Target, the UPF0235 protein BWX44_01260 from Spirochaetota: MRTPSARLLEHLDILKPALHEEKEGIVLDVYVIPRAPYDSVEGLRDGRILLRVKAAPEKGKANEAVLDLIADYFDIASSNLRILRGHSSKRKSILLQSFRENR

Starting binder, a nanobody (VHH): QVQLQESGGGLVQPGGSLRLSCAASGRTFSRNTMSWFRQAPGKEREFVAVAGSGGDLTFYADSVQGRFTVSRDDAKNTVYLQMNSLKPEDTAVYYCAIYNPISLFETDEYWGQGTQVTVSS

Modelled complex:
């Protein structure tokens, strides 16, 4: 999709501190708290979207939960999401590949 | 209370150009997106273009990429859509929309009444 999700369109300016353009597309910066009581998208903290996931950090479980949570929040397919940086860190950068920018 | 008024629609030949405007009046917002959508007869409304505040993040539907340009004049609370290389399939009512996010889950949205664009020989 060529068209941004409704959630991204509607919330672009509130999300903007955590969004930035890179070569492959739009990148979302997040901060992840694993082993939380609930999966949730909390808000902005220091230019990152704060995420809570129930999953443990081991064996990539938290990473899978993070991608699922973001896919659900934006109502987009998880195949359009990829972790660019921070696979082993609470600070992660997630590529959103569905979106194009006018140059 | 926000009101949106589109203008600039009309009849144009294929290959021609039009510039749409949408002026917002009433309450001003420091954080909003201004967007263009369109609806052809018998079809669902579809996304055309969006500009974030200050115009620093823009996105376009693939069908208009490279032909249409969205821009903003925030001093006038106005969004523009420059439409070049128009095709018959661009024929639609064009709507302006403002999204004012309240939280990560809640957004106020406002819509204009639309302006007709017809691309025909």
């Amino acid at each position: 999709m060529r068209t941004p999700s409704a959630r991204l369109l509607e919330h672009l300016d509130i999300l903007k501190p955590a969004l930035h353009e890179e070569k492959e597309g739009i990148v979302l910066d997040v901060y992840v708290i694993p082993r939380a009581p609930y999966d949730s998208v909390e808000g902005l903290r220091d230019g990152r979207i704060l995420l809570r996931v129930k999953a443990a950090p081991e064996k990539g479980k938290a990473n899978e939960a993070v991608l699922d949570l973001i896919a659900d929040y934006f109502d987009i397919a998880s195949s359009n999401l990829r972790i660019l940086r921070g696979h082993s860190s609470k600070r992660k950068s997630i590529l959103l590949q569905s979106f194009r920018e006018n140059r | 209370q926000v009101q949106l008024q589109e203008s600039g629609g009309g009849l144009v030949q294929p290959g021609g150009s039009l510039r749409l405007s949408c002026a917002a009046s009433g309450r001003t917002f420091s954080r909003n997106t201004m967007s263009w959508f369109r609806q052809a007869p018998g079809k669902e409304r579809e996304f055309v273009a969006v500009a974030g505040s200050g115009g620093d993040l823009t996105f376009y539907a693939d069908s208009v990429q490279g032909r249409f340009t969205v821009s903003r004049d925030d001093a006038k609370n106005t969004v523009y859509l420059q439409m070049n290389s128009l095709k018959p399939e661009d024929t639609a009512v064009y709507y302006c929309a403002i999204y004012n996010p309240i939280s990560l889950f809640e957004t106020d949205e406002y819509w204009g009444q639309g302006t007709q664009v017809t691309v025909s020989s």

The site centres on the target's helical stretch from L9 to K16, where the hydrophobic L9, L12, I14 and L15 mix with the polar or charged E10, H11, D13 and K16. In the starting binder, CDR2 lies against target L12, D13 and K16, while CDR3 covers E10, H11 and I14 and reaches V41, G43 and Y73. Numbering is sequential along each chain and follows no antibody scheme.

All structures and outcomes here are computed, not measured. Each step makes one or more swaps in the binder and is compared with the best design so far.

## Step 1: CDR1 and the CDR3 tip

What happens with N32->T + S103->G + F105->L? In CDR1, the N32 backbone hydrogen-bonds to target D13. In CDR3, S103 grazes target H11 and I14, and F105 rests against V41 and Y73.

Predicted affinity decreases sharply, and the starting design stays. The variant has no reliable modelled position on the target, so contacts cannot identify the harmful swap.

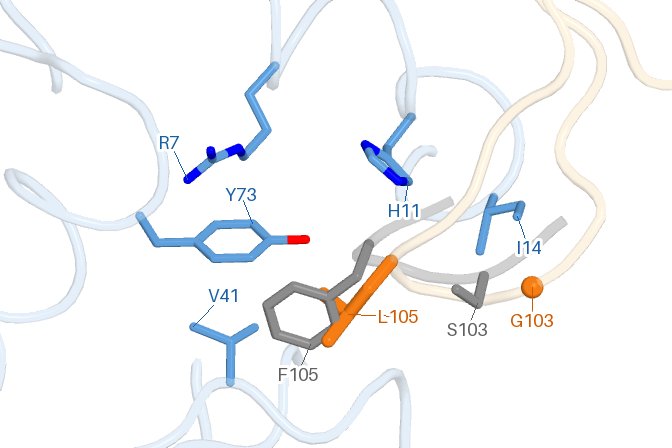
F105->L and S103->G near target H11, I14, V41 and Y73, with old side chains gray, new ones orange and target residues blue. Dashes in these pictures mark polar contacts in a single prediction; the discussion ignores those that don't recur across predictions.

## Step 2: Positions 52, 105 and 107

How does G52->T + F105->H + T107->A fare? G52 in CDR2 only brushes target L12 and D13. In CDR3, F105 contacts target V41 and Y73, while T107 touches E10 and hydrogen-bonds to H11.

Predicted affinity increases, and all three swaps carry forward. T52 now fits against target L12, D13 and K16, H105 keeps Y73, and A107 keeps E10. Threonine may fill space that glycine left empty, though its share of the gain is not isolated.

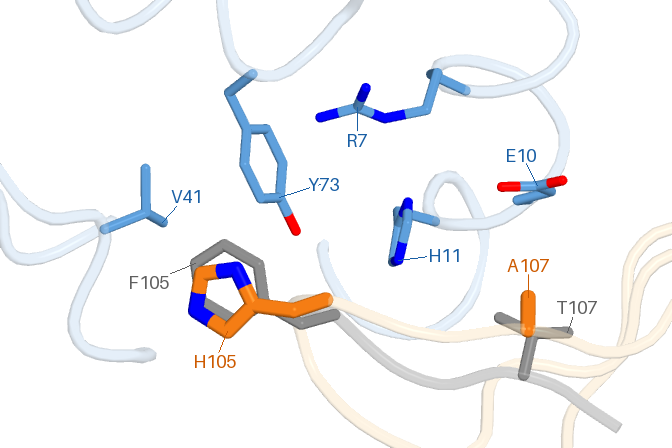
F105->H and T107->A with target E10, H11, V41 and Y73.

## Step 3: A swap in each loop

What would you expect from R31->Y + F59->R + E109->D? R31 in CDR1 touches target I14, and F59 in CDR2 lies against target L12, E21 and I26. E109 in CDR3 sits near the similarly charged target E10.

The result is a large decrease in predicted affinity, with no dependable pose. Putting a charge beside target L12 and I26 is one plausible cause.

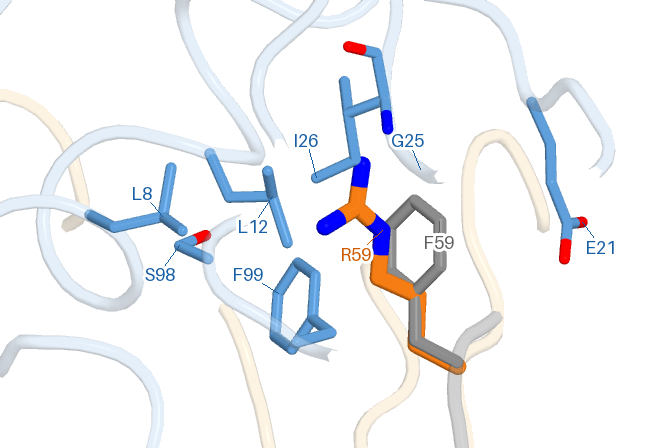
F59->R laid onto the earlier design's pose, beside target L12, E21 and I26.

## Step 4: Two lysines and an asparagine

Does R31->K + T58->N + S103->K help or hurt? R31 contacts target I14, T58 in CDR2 skims target E21, and S103 skims target H11 and I14.

Predicted affinity decreases. K31 leaves target I14 and only grazes D13, N58 changes little, and the K103 backbone bonds to target H11. Binder L57 and L104 lose target L12 and I14 respectively, so poorer hydrophobic packing may be responsible.

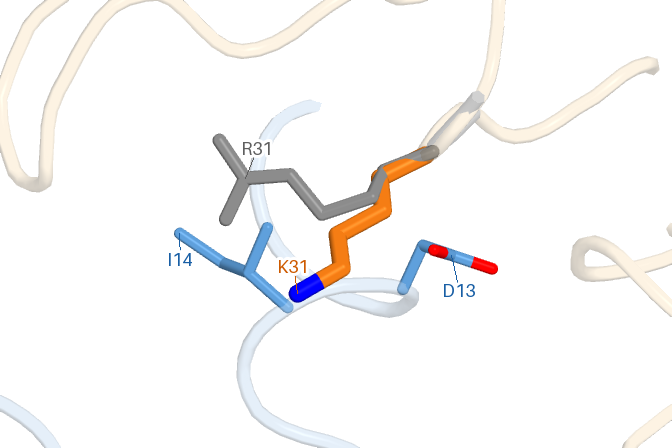
R31->K beside target D13 and I14.

## Step 5: Arginine at 52

What does T52->R do alone, where threonine nestles against target L12, D13 and K16?

It decreases predicted affinity steeply and leaves the pose uncertain. Arginine could in principle pair with target D13, but it is probably too long for this space.

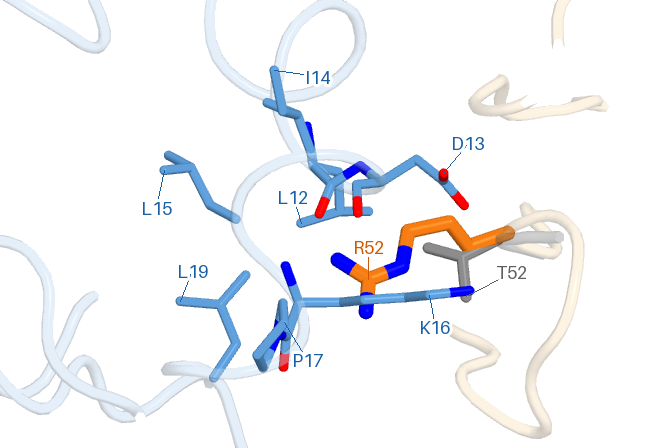
T52->R overlaid on the earlier pose, among target L12, D13, K16 and L19.

## Step 6: Positions 59, 99 and 107

Where does F59->P + Y99->N + A107->M lead? F59 covers target L12, E21 and I26, Y99 in CDR3 lies on target L9 and E10, and A107 also meets E10.

Predicted affinity decreases greatly, and no trustworthy complex emerges. Removing two aromatic rings likely costs much packing surface, and proline may also distort the backbone.

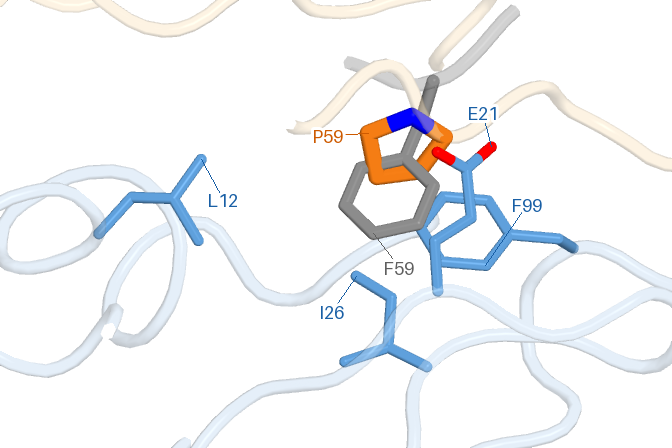
F59->P with target L12, E21 and I26.

## Step 7: Positions 33, 59 and 99

How about T33->Q + F59->L + Y99->F? T33 in CDR1 hydrogen-bonds to the backbone of target L9. F59 touches target L12, E21 and I26, and Y99 touches target L9 and E10.

Here predicted affinity decreases. Yet Q33 bonds to the target backbone at L9, E10, L12 and D13, and binder L59 and F99 keep their predecessors' partners. Binder S53 does lose a hydrogen bond to target K16, and L57 loses target L19, but the contacts offer no clear explanation.

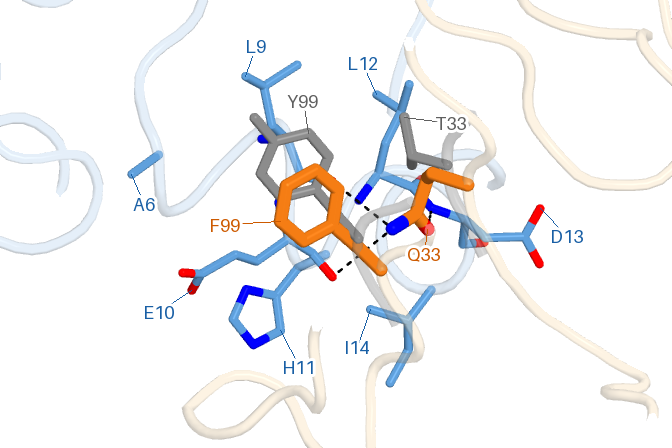
T33->Q and Y99->F along target L9, E10, L12 and D13.

## Step 8: Arginine at 107

Binder A107 rests against the acidic target E10, so what comes of A107->R?

Predicted affinity decreases. R107 forms a salt bridge with target E10 and reaches A6, but binder R31 and L104 lose target I14, and L57 loses target L12. The long side chain may shift the binder, costing more in packing than the charge pair returns.

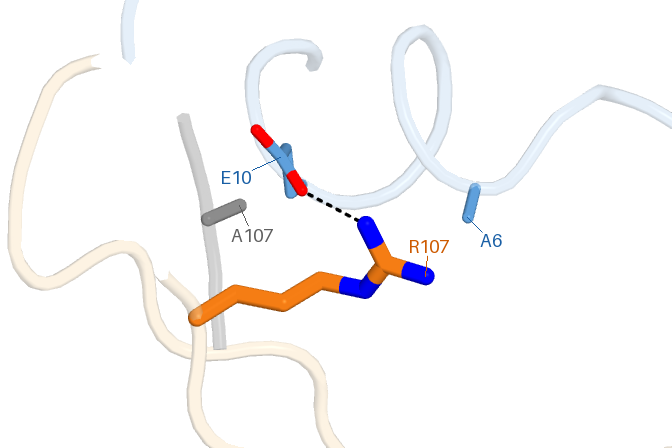
A107->R beside target A6 and E10.

## Step 9: Tryptophan at 52

What if T52->W puts an aromatic ring where threonine meets target L12, D13 and K16?

A large decrease in predicted affinity follows, and the binder cannot be placed reliably. Tryptophan and arginine differ in chemistry but fare alike here, which points to a size limit.

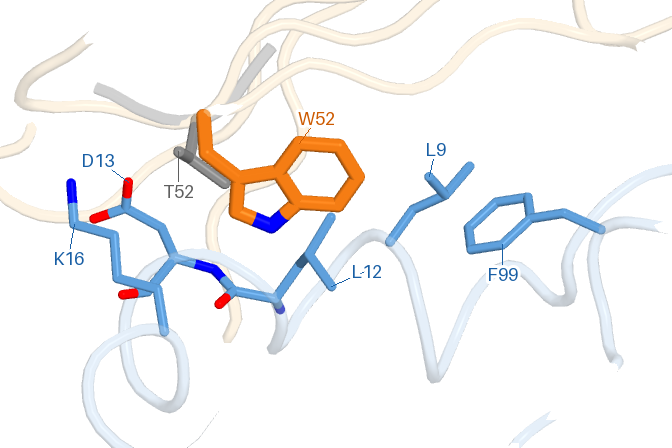
T52->W laid onto the earlier pose, near target L9, L12, D13 and K16.

## Step 10: Three swaps in CDR2

What is the effect of V50->G + T58->K + F59->Y? V50 sits against target L9 and L12, T58 brushes target E21, and F59 contacts target L12, E21 and I26.

Predicted affinity decreases sharply. G50 makes no lasting contact, K58 stays marginal, and Y59 trades target E21 and I26 for L9. A gap left by valine and a displaced ring could both contribute.

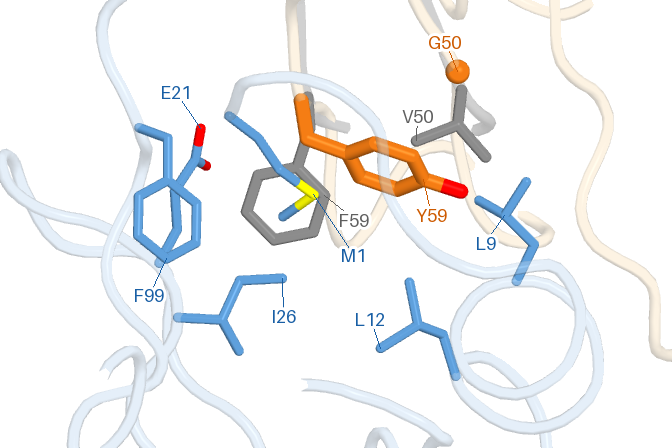
F59->Y and V50->G with target L9, L12, E21 and I26.

## Step 11: Positions 31, 57 and 59

How does the design respond to R31->W + L57->N + F59->S? R31 touches target I14, L57 in CDR2 touches target L12 and L19, and F59 touches target L12, E21 and I26.

Its predicted affinity decreases steeply, without a credible pose. Small polar side chains at 57 and 59 probably cover the hydrophobic patch around target L12 poorly, and the tryptophan may add to the harm.

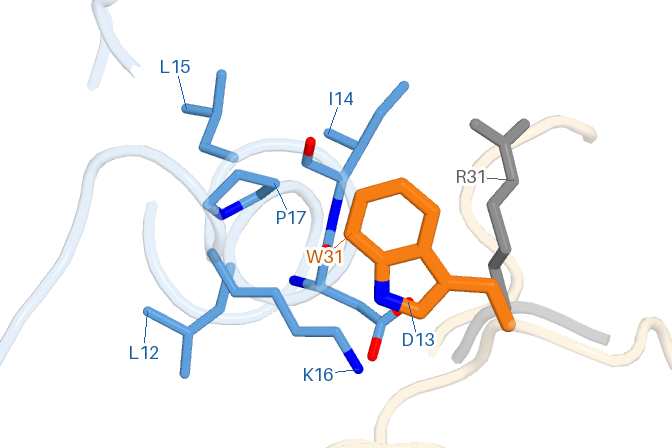
R31->W overlaid on the earlier pose, near target D13, I14 and L15.

## Step 12: Positions 31, 57 and 107

What follows from R31->N + L57->F + A107->D? R31 meets target I14, L57 meets target L12 and L19, and A107 meets target E10.

Predicted affinity decreases by a wide margin. N31 only grazes target D13, and F57 leaves target L12 to lie along K16, L19, H20 and E21. D107 brings a negative charge next to target E10. Lost packing and repulsion are both likely costs.

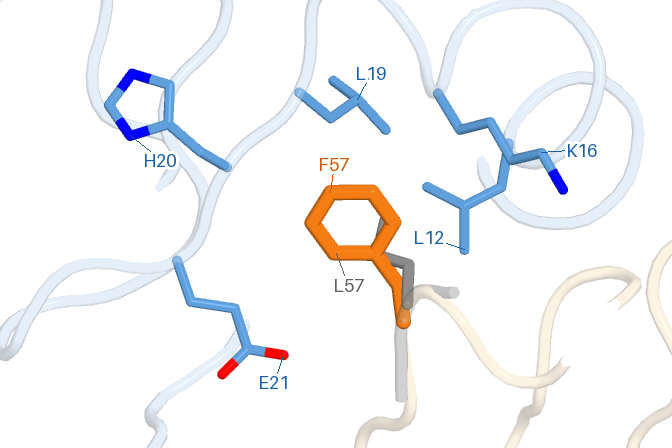
L57->F with target L12, K16, L19, H20 and E21.

## Step 13: Threonine at 109

What does E109->T change, given that this CDR3 glutamate lies close to target E10?

Predicted affinity increases, and the swap joins those from step 2 in the best design so far. T109 hardly contacts target E10, so the gain probably comes from removing repulsion between two acids.

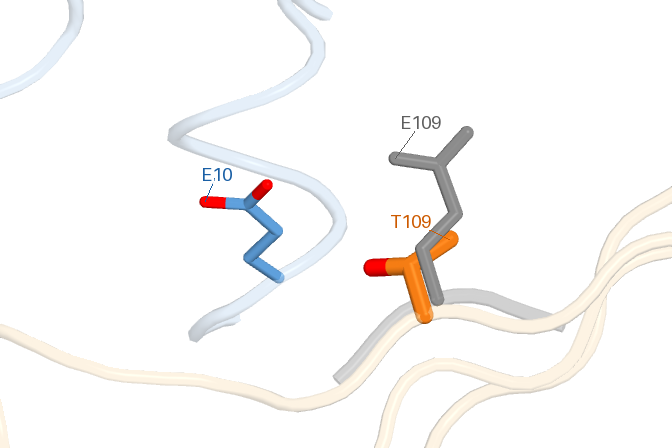
E109->T beside target E10.

## Step 14: Positions 52, 53 and 103

Which way does T52->V + S53->H + S103->Q go? T52 contacts target L12, D13 and K16. Its neighbour S53 hydrogen-bonds to target D13 and K16 through both backbone and side chain, and the S103 backbone bonds to target H11.

Predicted affinity decreases greatly. V52 and Q103 preserve the old contacts, whereas H53 loses serine's hydrogen bonds. That makes position 53 the leading suspect, although it is not tested alone.

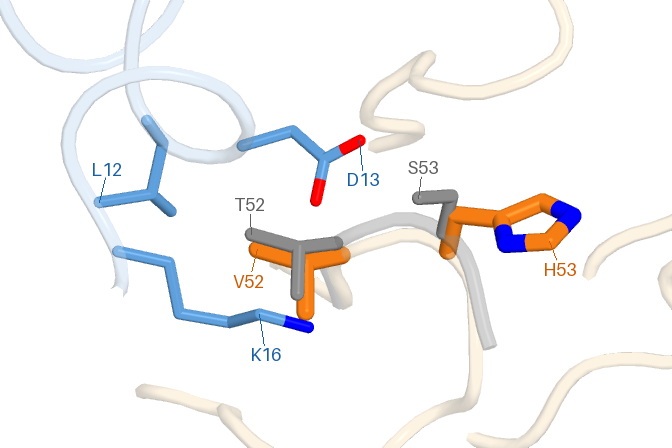
T52->V and S53->H against target L12, D13 and K16.

## Step 15: Glutamine at 101

Binder P101 in CDR3 leans on target I14, so how does P101->Q turn out?

Predicted affinity is essentially unchanged, and proline stays. Q101 touches target H11 and I14 and bonds to the backbone of E10 and I14. These bonds may merely repay the cost of taking the amide out of water.

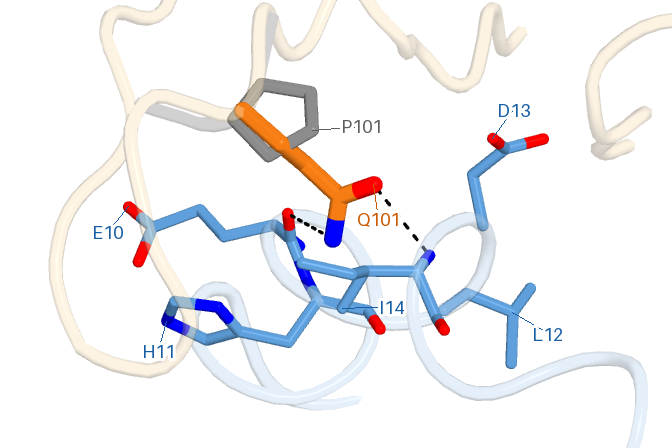
P101->Q near target E10, H11 and I14.

## Step 16: Positions 29, 100 and 104

What do you expect of F29->S + N100->L + L104->I? Neither F29 in CDR1 nor N100 in CDR3 touches the target consistently. L104 bonds through its backbone to target H11 and Y73 and rests against I14, E42 and G43.

Predicted affinity increases, and all three swaps are kept. I104 retains the backbone bonds and now meets target L15 and G43, while S29 and L100 still lack steady contacts. A better fit at 104 or an indirect effect on loop shape could explain the gain.

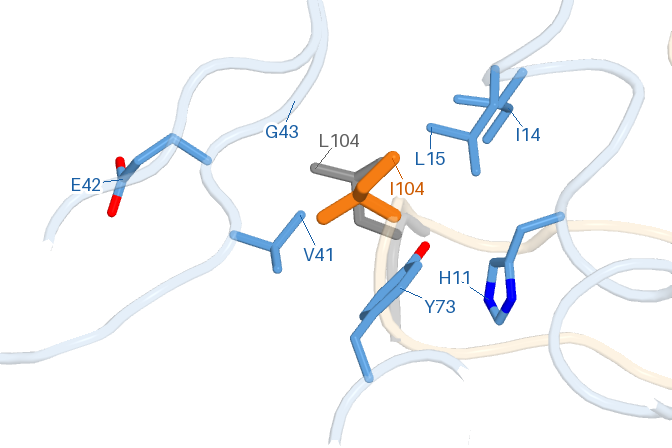
L104->I among target H11, I14, L15, G43 and Y73.

## Step 17: Positions 57, 59 and 104

How does L57->R + F59->Q + I104->V compare? L57 now contacts target L12, K16 and L19, and F59 contacts target M1, L12, E21 and I26. The I104 side chain meets target L15 and G43.

There is a large decrease in predicted affinity, and the pose is unresolved. As in step 11, polar residues at 57 and 59 probably suit the hydrophobic patch poorly. Valine's own effect is unknown.

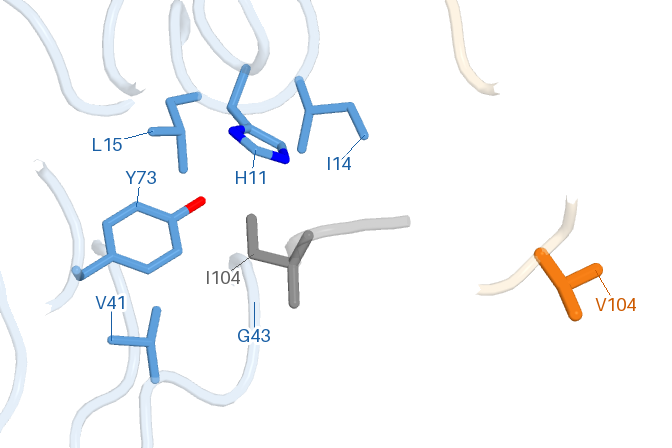
I104->V laid onto the earlier pose, with target H11, L15, G43 and Y73.

## Step 18: Positions 53, 57 and 101

What about S53->K + L57->T + P101->I? S53 hydrogen-bonds to target D13 and K16, L57 lies against target L12, K16 and L19, and P101 touches target I14.

Predicted affinity decreases sharply, with no reliable arrangement to inspect. Lysine likely disrupts serine's bonds while facing the positive target K16, and threonine offers less hydrophobic surface than leucine.

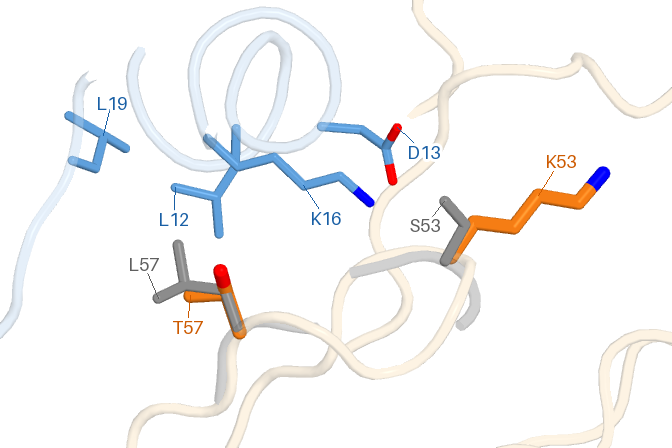
L57->T and S53->K overlaid on the earlier pose, near target L12, D13, K16 and L19.

## Step 19: Three swaps in CDR3

What results from Y99->R + P101->F + E106->I? Y99 covers target L9 and E10, P101 touches target I14, and the E106 backbone bonds to target H11.

Predicted affinity decreases steeply, and the binder's placement is uncertain. Losing the ring over target L9 or crowding I14 could be responsible, but the swaps cannot be separated.

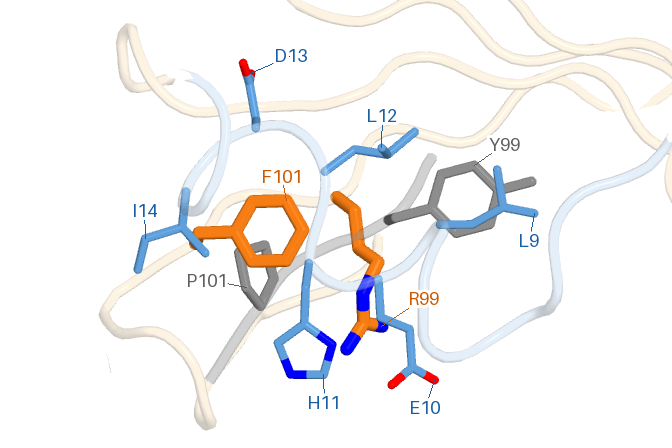
P101->F and Y99->R along target L9, E10, H11 and I14.

## What this target wants

The best design overall carries F29->S + G52->T + N100->L + L104->I + F105->H + T107->A + E109->T, from steps 2, 13 and 16. Its predicted affinity is far higher than that of the starting design, and its interface is modelled with confidence.

Its sequence: QVQLQESGGGLVQPGGSLRLSCAASGRTSSRNTMSWFRQAPGKEREFVAVATSGGDLTFYADSVQGRFTVSRDDAKNTVYLQMNSLKPEDTAVYYCAIYLPISIHEADTYWGQGTQVTVSS

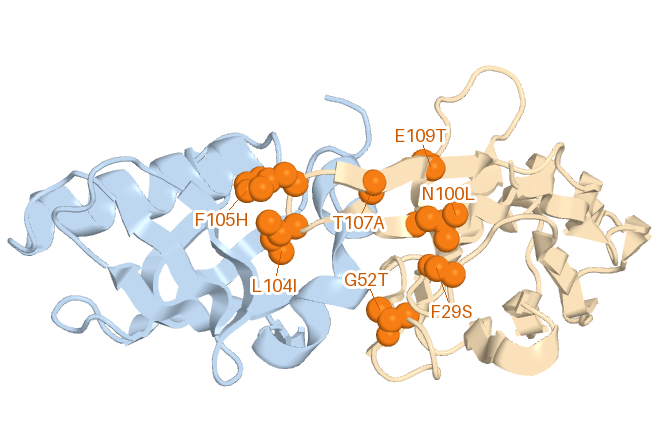
The whole final complex, with the target pale blue, the binder pale orange and side chains that differ from the start as orange spheres.

In CDR2, the predictions favor hydrophobic side chains, V50, L57 and F59, over target L9, L12, L19 and I26. Beside them they favor compact residues: threonine at 52 for a close fit, and serine at 53 to hydrogen-bond with target D13 and K16. Binder D56, never varied, adds a salt bridge to that lysine.

In CDR3, they favor keeping the aromatic Y99 on target L9 and E10, with small, uncharged residues at 107 and 109 near that acid. Binder I104 and H105 cover target L15, V41, G43 and Y73, though both arrive alongside other swaps, and the backbones of 104 and 106 bond to target H11. Position 101 accepts proline or glutamine against target I14.

The predictions argue against bulk at binder position 52, arginine at 107 and acids near target E10. Combined swaps also suggest avoiding large residues at 53 and polar ones at 57 and 59. A new hydrogen bond or salt bridge does not by itself increase predicted affinity, so judge each swap by what it displaces as well as what it adds.